Replacements in an antibody Fv against a RelE/ParE toxin

The target is a type II toxin-antitoxin system RelE/ParE family toxin from Bacteroidota.

Target sequence, whose residues take no prefix: MKVKIHPKALATIDAISDFVESKNTKGSGRRYAMRFKATILKLAIPNIDYPVCHHPTLAQFKYSCSHFNDWVIVFKVNQNKELVVYEIIHASLLG

Starting Fv, with heavy (H:) and light (L:) chains each numbered sequentially: VH: EVQLVQSGAEVKKPGSSVKVSCKASGGSFSSYAISWVRQAPGQGLEWMGGILVISGSTNYAQKFQGRVTITADESTSTAYMELSSLRSEDTAVYYCARGDLILSAYESWGQGTLVTVSS VL: NFMLTQPHSVSESPGKTVTISCTRSSGSIRSSYLYWYQQRPGSAPTTVIYRYDKRFSGVPDRFSGSIDSSSNSASLTISGLKTEDEADYYCQSFDYSLSSNVFGGGTKLTVL

Folding the sequences together gives this model.
Amino acid sequence: MKVKIHPKALATIDAISDFVESKNTKGSGRRYAMRFKATILKLAIPNIDYPVCHHPTLAQFKYSCSHFNDWVIVFKVNQNKELVVYEIIHASLLG
Amino acid sequence: EVQLVQSGAEVKKPGSSVKVSCKASGGSFSSYAISWVRQAPGQGLEWMGGILVISGSTNYAQKFQGRVTITADESTSTAYMELSSLRSEDTAVYYCARGDLILSAYESWGQGTLVTVSS
Amino acid sequence: NFMLTQPHSVSESPGKTVTISCTRSSGSIRSSYLYWYQQRPGSAPTTVIYRYDKRFSGVPDRFSGSIDSSSNSASLTISGLKTEDEADYYCQSFDYSLSSNVFGGGTKLTVL
């Protein structure tokens, strides 16, 4: 199954990685982003039905949710059977 | 602060279509949904549908299914609502509203667009 | 599916407290978040309360929201009423079974 990350979600991962770099050792941000992207790639399991998120806006557009640490990964499988990550949101902001 | 600016008032004949625009400006990075809510004269608010701009995914109220089309143009930050087969009871003020994924609420509303359907 | 029922109108004097109810017809009021909107005459709506009881940015603390599971209702309470509070107020929730947003019928608040 092909995985795509929307440019807005990539920009969020980059912003998180820059923050991690600023607070930690050199290269820590790059390693964090690599683990983040690896977690996203592991979501692509063929022939699985992903549950819809419980958040009202995400539910009404039938998005699925997963997690990396305290980050929520918002995604959907499109008509071409590609998994597309649209947004990365900190779990504390979703309440 | 996000501002939503809608297109101007329209007068339409029964059986025609109307397309209302909603341009978003300002604000910070985030994903958002644009919802359309109408209000007939002297009446309450009625949800019509919405679009999640980042994906183009739409959701329509059953009452309007088949007559409403909601689209978005990411490059211009503009959403559109088109209502077809207009009748006199479609006379209303049409609002767009931005829903932030974080707040799950309509954080800002457009000024409204009066659509009058008359012969 | 469900409906949200509000009183058609309420009135109260300046400086007093008013409560506007919103009753859900079926299923628990707790099963979906509830929001409150204010609409002054001739103006677009604005958000007052989100997620049952949280004030939207810039909303005075004299506005509060609550829910009561026993009556299956939500309430918007406005203390220290001011003439500027005269408006229509709407509650709203999402119906997961219909994938639809549901508005209450609205309540006209008059400040006499």
């Amino acid at each position: 199954m092909k995985v795509k990350i929307h440019p807005k979600a990539l920009a969020t991962i980059d912003a998180i990685s820059d923050f991690v770099e600023s607070k930690n050792t050199k290269g820590s941000g790059r390693r964090y982003a690599m683990r983040f992207k690896a977690t996203i790639l592991k979501l692509a399991i063929p022939n699985i039905d992903y549950p819809v998120c419980h958040h009202p806006t995400l539910a009404q557009f039938k998005y699925s949710c997963s997690h990396f640490n305290d980050w929520v990964i918002v995604f959907k499988v499109n008509q071409n059977k590609e998994l597309v990550v649209y947004e990365i949101i900190h779990a504390s902001l979703l309440g | 602060e996000v501002q939503l600016v809608q297109s101007g008032a329209e007068v339409k004949k029964p059986g025609s279509s109307v397309k209302v625009s909603c341009k978003a400006s300002g604000g910070s990075f985030s994903s958002y949904a644009i919802s359309w809510v109408r209000q007939a004269p002297g009446q309450g608010l009625e949800w019509m549908g919405g679009i999640l701009v980042i994906s183009g995914s739409t959701n329509y109220a059953q009452k309007f299914q088949g007559r409403v089309t909601i689209t978005a143009d990411e490059s211009t930050s503009t959403a559109y609502m088109e209502l077809s087969s207009l009748r006199s009871e479609d006379t209303a003020v049409y609002y767009c509203a931005r829903g932030d994924l974080i707040l799950s609420a309509y954080e800002s509303w457009g000024q409204g667009t009066l659509v009058t359907v008359s012969s | 599916n469900f409906m949200l029922t509000q009183p058609h109108s309420v009135s109260e004097s300046p400086g007093k407290t008013v409560t506007i109810s919103c009753t859900r017809s079926s299923g628990s009021i707790r099963s979906s978040y509830l929001y409150w909107y204010q609409q002054r005459p001739g103006s677009a709506p604005t958000t007052v309360i989100y997620r049952y009881d949280k004030r939207f940015s810039g909303v005075p603390d004299r506005f509060s929201g609550s829910i009561d599971s026993s009556s299956n209702s939500a309430s918007l309470t406005i203390s220290g009423l001011k003439t500027e509070d005269e408006a229509d107020y709407y509650c709203q929730s999402f119906d997961y079974s219909l994938s639809s947003n549901v508005f209450g019928g609205g309540t006209k608040l008059t400040v006499l």

Every structure and every effect on binding described here is a computed estimate, presumably reasonable but not measured.

1. Is the L:F94W variant better, worse or the same as the starting design at binding the target? Prediction: worse. The replacement enlarges an aromatic ring in CDR-L3, but neither design can be placed reliably on the target, so contacts cannot explain the decline. The starting design remains the parent, meaning the best design so far.

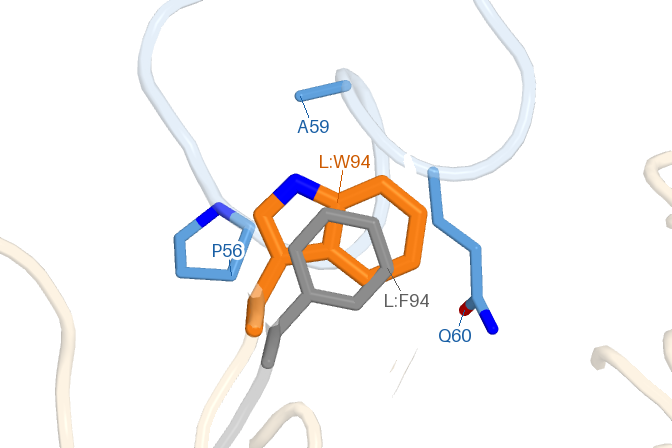
L:F94W with target P56, A59 and Q60, showing the old side chain in gray, the new one in orange and target residues in blue. These views use one predicted model apiece and draw its polar contacts as dashes; the text goes by what most predictions agree on, which may be fewer bonds.

2. Do H:L52V, H:S55M, H:S57M and H:N59G together do anything to binding? Prediction: yes, they weaken it. CDR-H2 loses three polar side chains and has a hydrophobic one shortened. The binding mode stays uncertain, and no single replacement can be blamed.

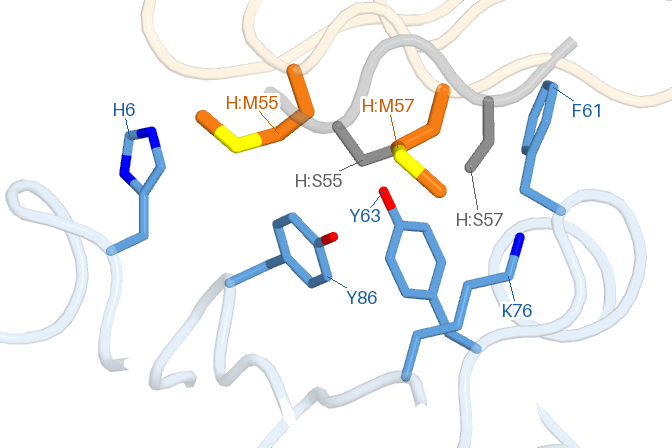
H:S57M and H:S55M with target H6, F61, Y63, K76 and Y86.

3. Does combining H:I51F, H:S55V, H:S57A and L:Y96F impair binding? Prediction: yes, binding is impaired. The variant removes three hydroxyl groups across CDR-H2 and CDR-L3 and adds an aromatic ring. Without a trustworthy model of the complex, the cause is unclear.

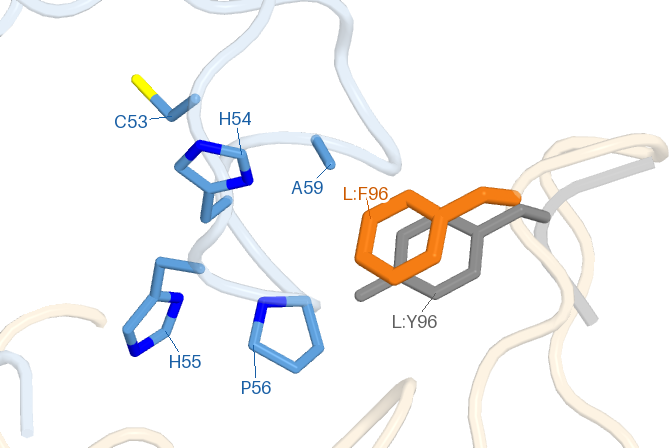
L:Y96F beside target C53, H54, H55, P56 and A59.

4. Would H:F29W help or hurt the interaction? Prediction: neither, really. A larger ring in CDR-H1 leaves the antibody's placement as uncertain as before, and the replacement is not kept.

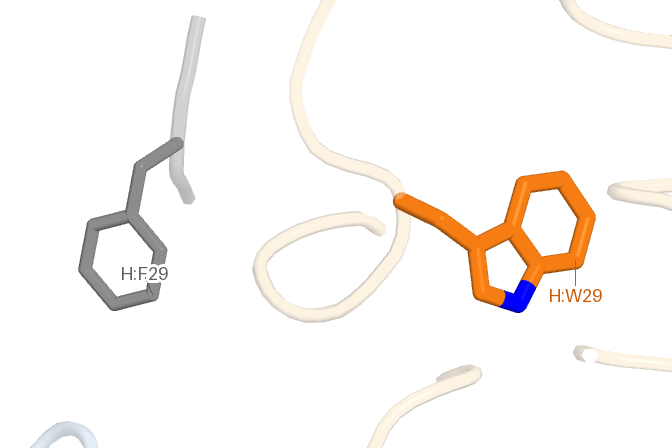
H:F29W, with the parent overlaid on the variant's pose and no target residue near enough to draw.

5. True or false: L:Y35F makes the antibody a weaker binder? Prediction: false; its binding barely shifts. With or without this CDR-L1 hydroxyl, no dependable binding mode emerges. The starting design is still the parent.

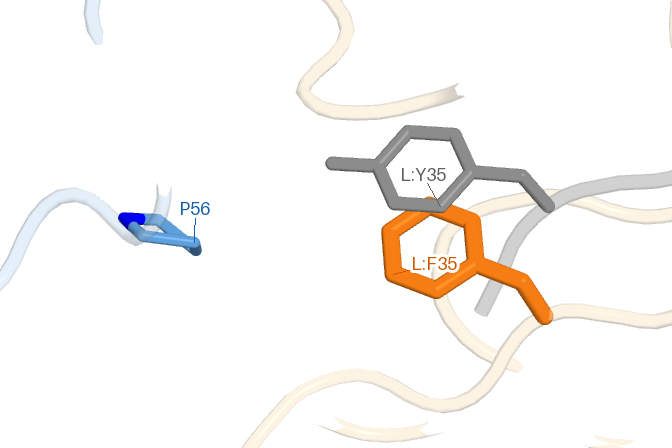
L:Y35F with target P56.

6. Is H:I102T harmful or helpful to the complex? Prediction: helpful. The antibody now takes a defined position, with H:T102 in CDR-H3 just grazing L93 and G95 at the target's C-terminus. Threonine keeps isoleucine's branching but is smaller and polar, which may suit the chain end, though such light contact explains little. This variant becomes the parent.

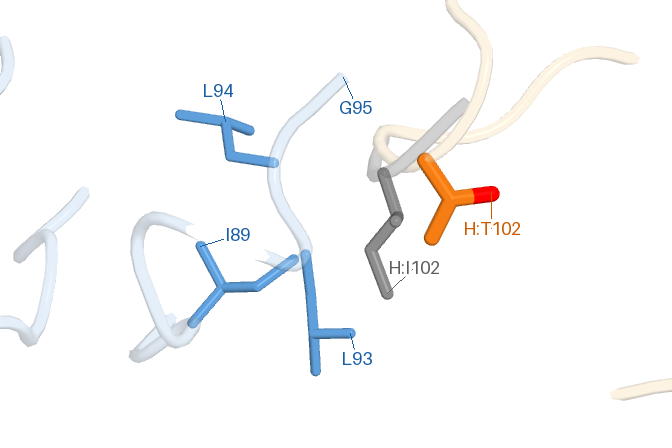
H:I102T among target I89, L93, L94 and G95.

7. Does the H:L52M variant bind better than, worse than or the same as the parent? Prediction: far better. Both side chains lie against target F61 and Y63, and elsewhere H:S30 gains contact with K8. Since the partners at H:52 are unchanged, a plausible inference is that the longer, flexible methionine fits the two rings better than branched leucine does. The replacement is carried forward.

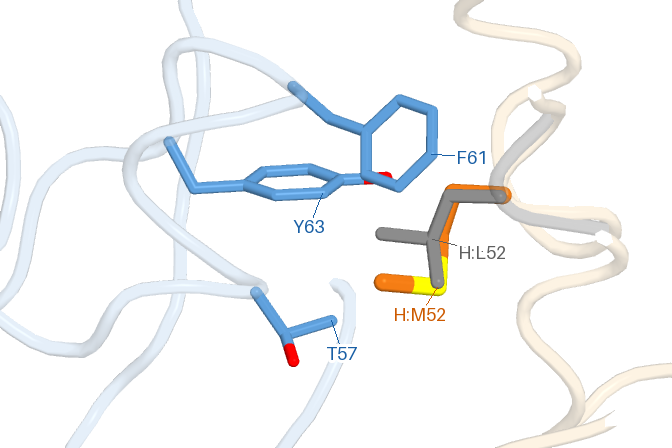
H:L52M with target T57, F61 and Y63.

8. Do H:G50A and L:Y96F affect binding at all? Prediction: yes, they weaken it greatly. H:A50 presses on target F61, which glycine only brushes. L:F96 keeps the ring contacts with H54, P56 and A59 and adds H55, but loses tyrosine's hydrogen bond to the H54 backbone. Among other shifts, the G95 backbone bonds to L:Y33 in place of H:L101. The missing hydroxyl or crowding near F61 could be responsible, and neither replacement is kept.

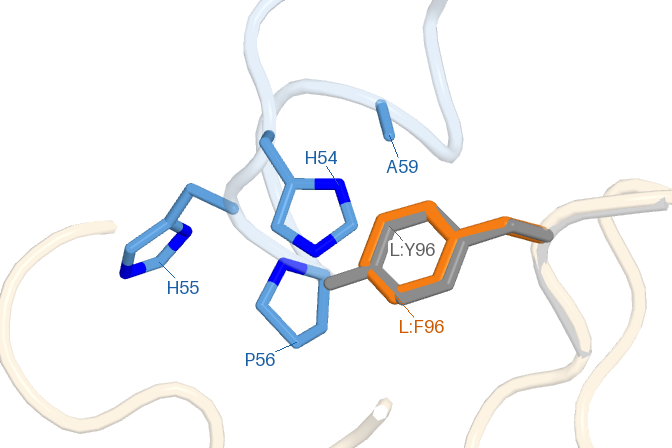
L:Y96F with target H54, H55, P56 and A59.

9. Does the pair H:S55D and H:D100S impair binding? Prediction: no, it improves binding. H:D55 retains serine's hydrogen bond to target Y63 and its packing against Y63 and Y86, and adds a salt bridge to K76. H:100 has no consistent target contact in either form. H:A33 gains contact with F61, while H:S30 lets go of K8 and H:N59 loses its bond to the Q60 backbone. The new charge pair is a likely contributor, though it is not tested alone. Both replacements enter the parent.

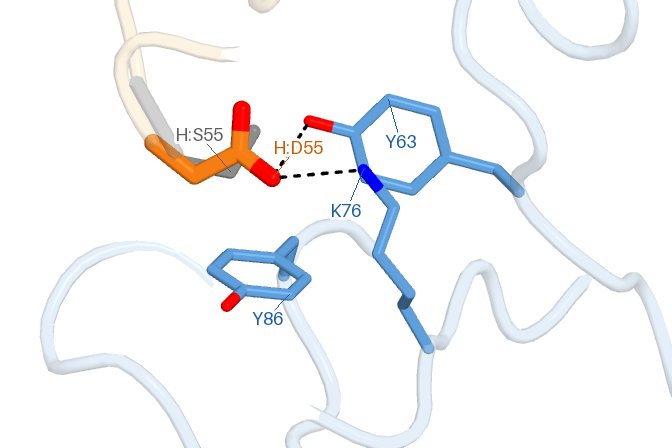
H:S55D beside target Y63, K76 and Y86.

10. Would H:G50I, H:N59H, L:F94S and L:S99Q together help or hurt? Prediction: hurt, and badly. In the parent, H:N59 rests against target Q60 and F61, and L:F94 against P56 and Q60, while H:G50 skims F61 and L:S99 skims K62. The variant can no longer be positioned with confidence. Extra bulk beside F61 and loss of the ring against P56 are possible causes, but the four effects cannot be separated.

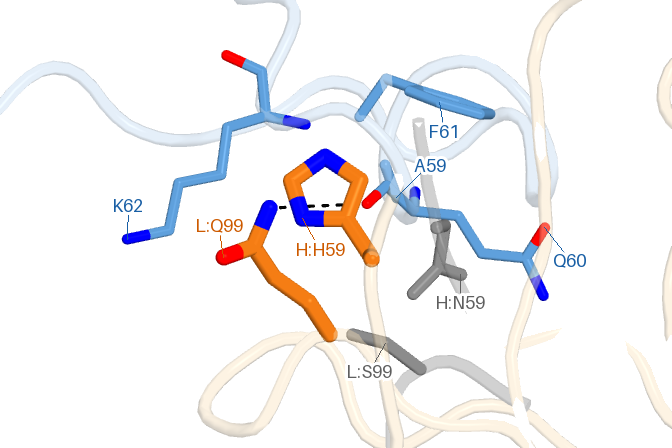
H:N59H and L:S99Q with target A59, Q60, F61 and K62.

11. True or false: H:M52G weakens binding? Prediction: true, it becomes weaker. Methionine packs against target F61 and Y63, whereas glycine hardly reaches F61 and loses Y63. New hydrogen bonds from H:N59 to the Q60 backbone and from L:S99 to K62 apparently do not make up for the missing hydrophobic side chain. The parent keeps H:M52.

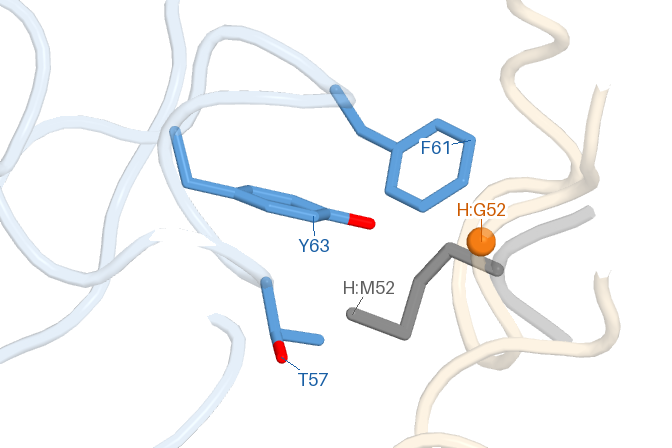
H:M52G with target T57, F61 and Y63.

12. Is the combination of H:T58L, H:S104W, L:Y33L and L:N101Q harmful or helpful? Prediction: very harmful. H:W104 trades serine's bond to the target G95 backbone for packing against H54, H55, P56 and L94, plus hydrogen bonds to H55 and the L94 backbone. L:Q101 turns a faint contact with Q60 into packing and a hydrogen bond, while H:58 still grazes F61 and L:33 still rests on P56. However, the bonds from L:Y96 to the H54 backbone and from H:L101 to G95 disappear, as does the H:A33 contact with F61. The bulkier residues may make their contacts by displacing more useful ones. The parent stands.

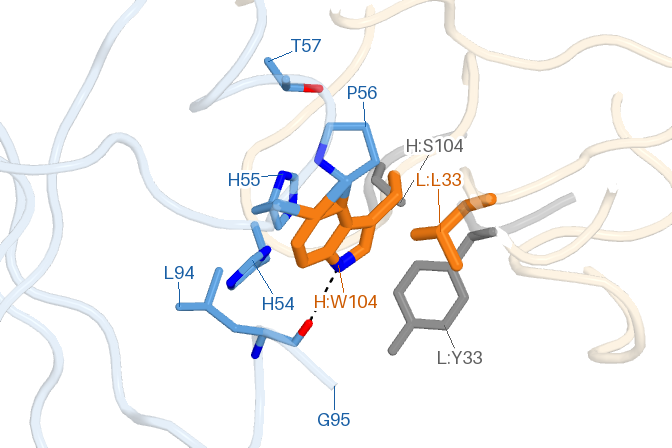
H:S104W and L:Y33L with target H54, H55, P56, T57, L94 and G95.

13. Is a variant with H:M52L, H:S57A, L:K54E and L:Y96S better, worse or the same as the parent? Prediction: far worse. Its placement on the target becomes unreliable. Leucine reverses the earlier change beside F61 and Y63, alanine cannot make the H:S57 hydrogen bond to K76, and serine lacks the ring that L:Y96 lays against H54, P56 and A59. L:K54 has no lasting target contact in the parent. Several losses may add up, and none of the replacements is retained.

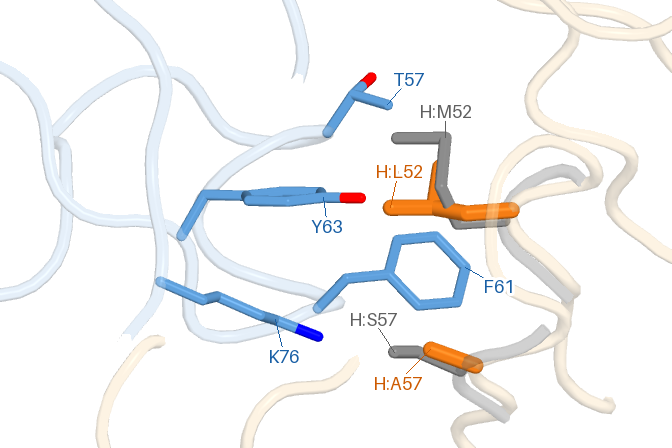
H:M52L and H:S57A with target T57, F61, Y63 and K76.

14. Do H:N59D, H:G99Q, H:L103K and H:A105T impair binding? Prediction: no, they improve it. H:D59 keeps the packing against target Q60 and F61 and adds a hydrogen bond to Q60. H:Q99 bonds to T57 and Q60, where glycine makes no regular contact. H:103 and H:105 have no persistent target contact before or after. Nearby, H:T102 takes over a backbone bond to H55 from H:L101, and both reach I89, while H:L101 loses its bond to G95 and H:S57 leaves F61. The polar network around T57 and Q60 may explain the gain, but the credit belongs to the set, which passes into the parent.

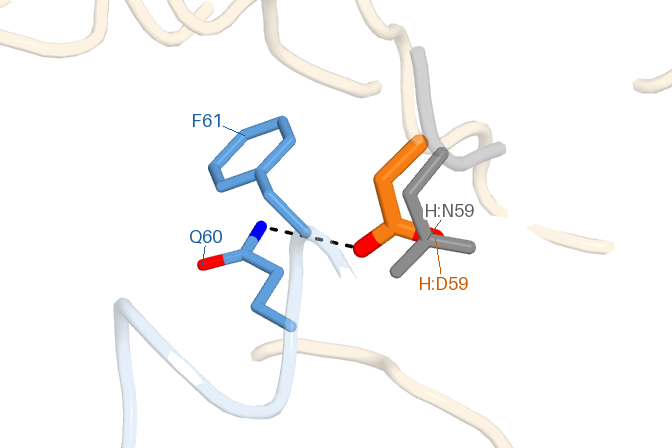
H:N59D beside target Q60 and F61.

15. Would H:M52L, H:D59N, H:Q99G and L:Y96N help or hurt the interaction? Prediction: hurt severely. No reliable binding mode remains. Three replacements restore starting residues, removing the methionine against target F61 and Y63 and two side chains that bond to Q60. Asparagine at L:96 is probably too short to reproduce tyrosine's packing and its bond to the H54 backbone. Their separate shares are unknown, and the parent is unchanged.

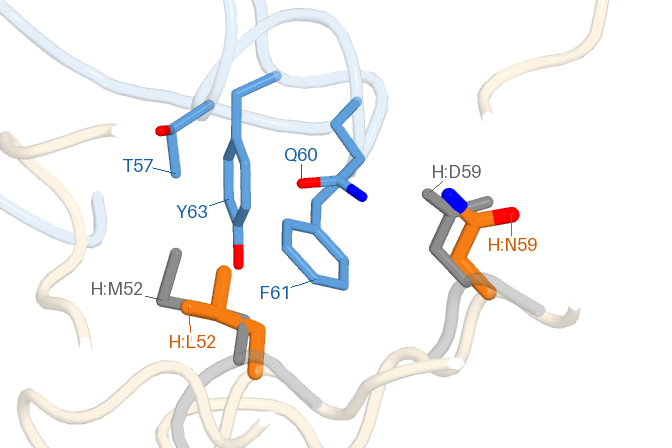
H:M52L and H:D59N with target T57, Q60, F61 and Y63.

The best design overall is variant 14, predicted to bind far better than the start and with a confidently modelled interface. It carries H:L52M, H:S55D, H:N59D, H:G99Q, H:D100S, H:I102T, H:L103K and H:A105T.

Final sequence: VH: EVQLVQSGAEVKKPGSSVKVSCKASGGSFSSYAISWVRQAPGQGLEWMGGIMVIDGSTDYAQKFQGRVTITADESTSTAYMELSSLRSEDTAVYYCARQSLTKSTYESWGQGTLVTVSS VL: NFMLTQPHSVSESPGKTVTISCTRSSGSIRSSYLYWYQQRPGSAPTTVIYRYDKRFSGVPDRFSGSIDSSSNSASLTISGLKTEDEADYYCQSFDYSLSSNVFGGGTKLTVL

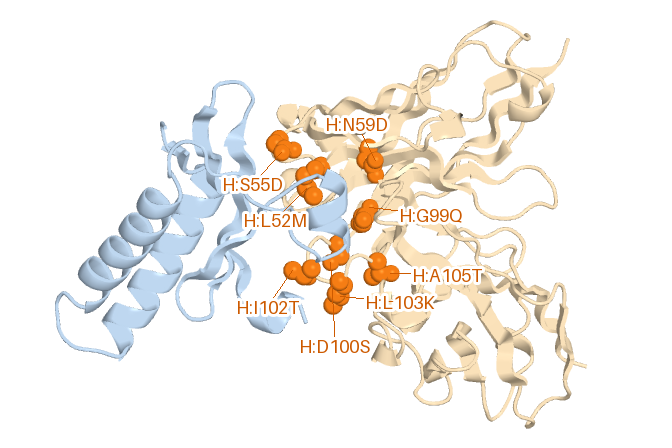
The final complex, with the target pale blue, the binder pale orange and side chains that differ from the start as orange spheres.

What does this target want from a binder? The predictions favor a flexible hydrophobic methionine at H:52 against target F61 and Y63, and a small threonine at H:102 beside I89, L93 and L94. Single replacements support both choices. On evidence from combined replacements, they also favor aspartate at H:55 opposite K76, and hydrogen-bonding side chains at H:59 and H:99 around T57 and Q60.

In the modelled interface, H:I54 and H:L101 add nonpolar packing, H:S31, H:S57 and H:S104 supply small polar partners, and the rings of L:Y33, L:F94 and L:Y96 gather around target P56.

The predictions disfavor leucine or glycine at H:52. They also suggest caution about enlarging H:G50 or H:S104, or replacing L:F94 or L:Y96. Every variant that does so is predicted to bind worse, although among these only L:F94W is tested alone.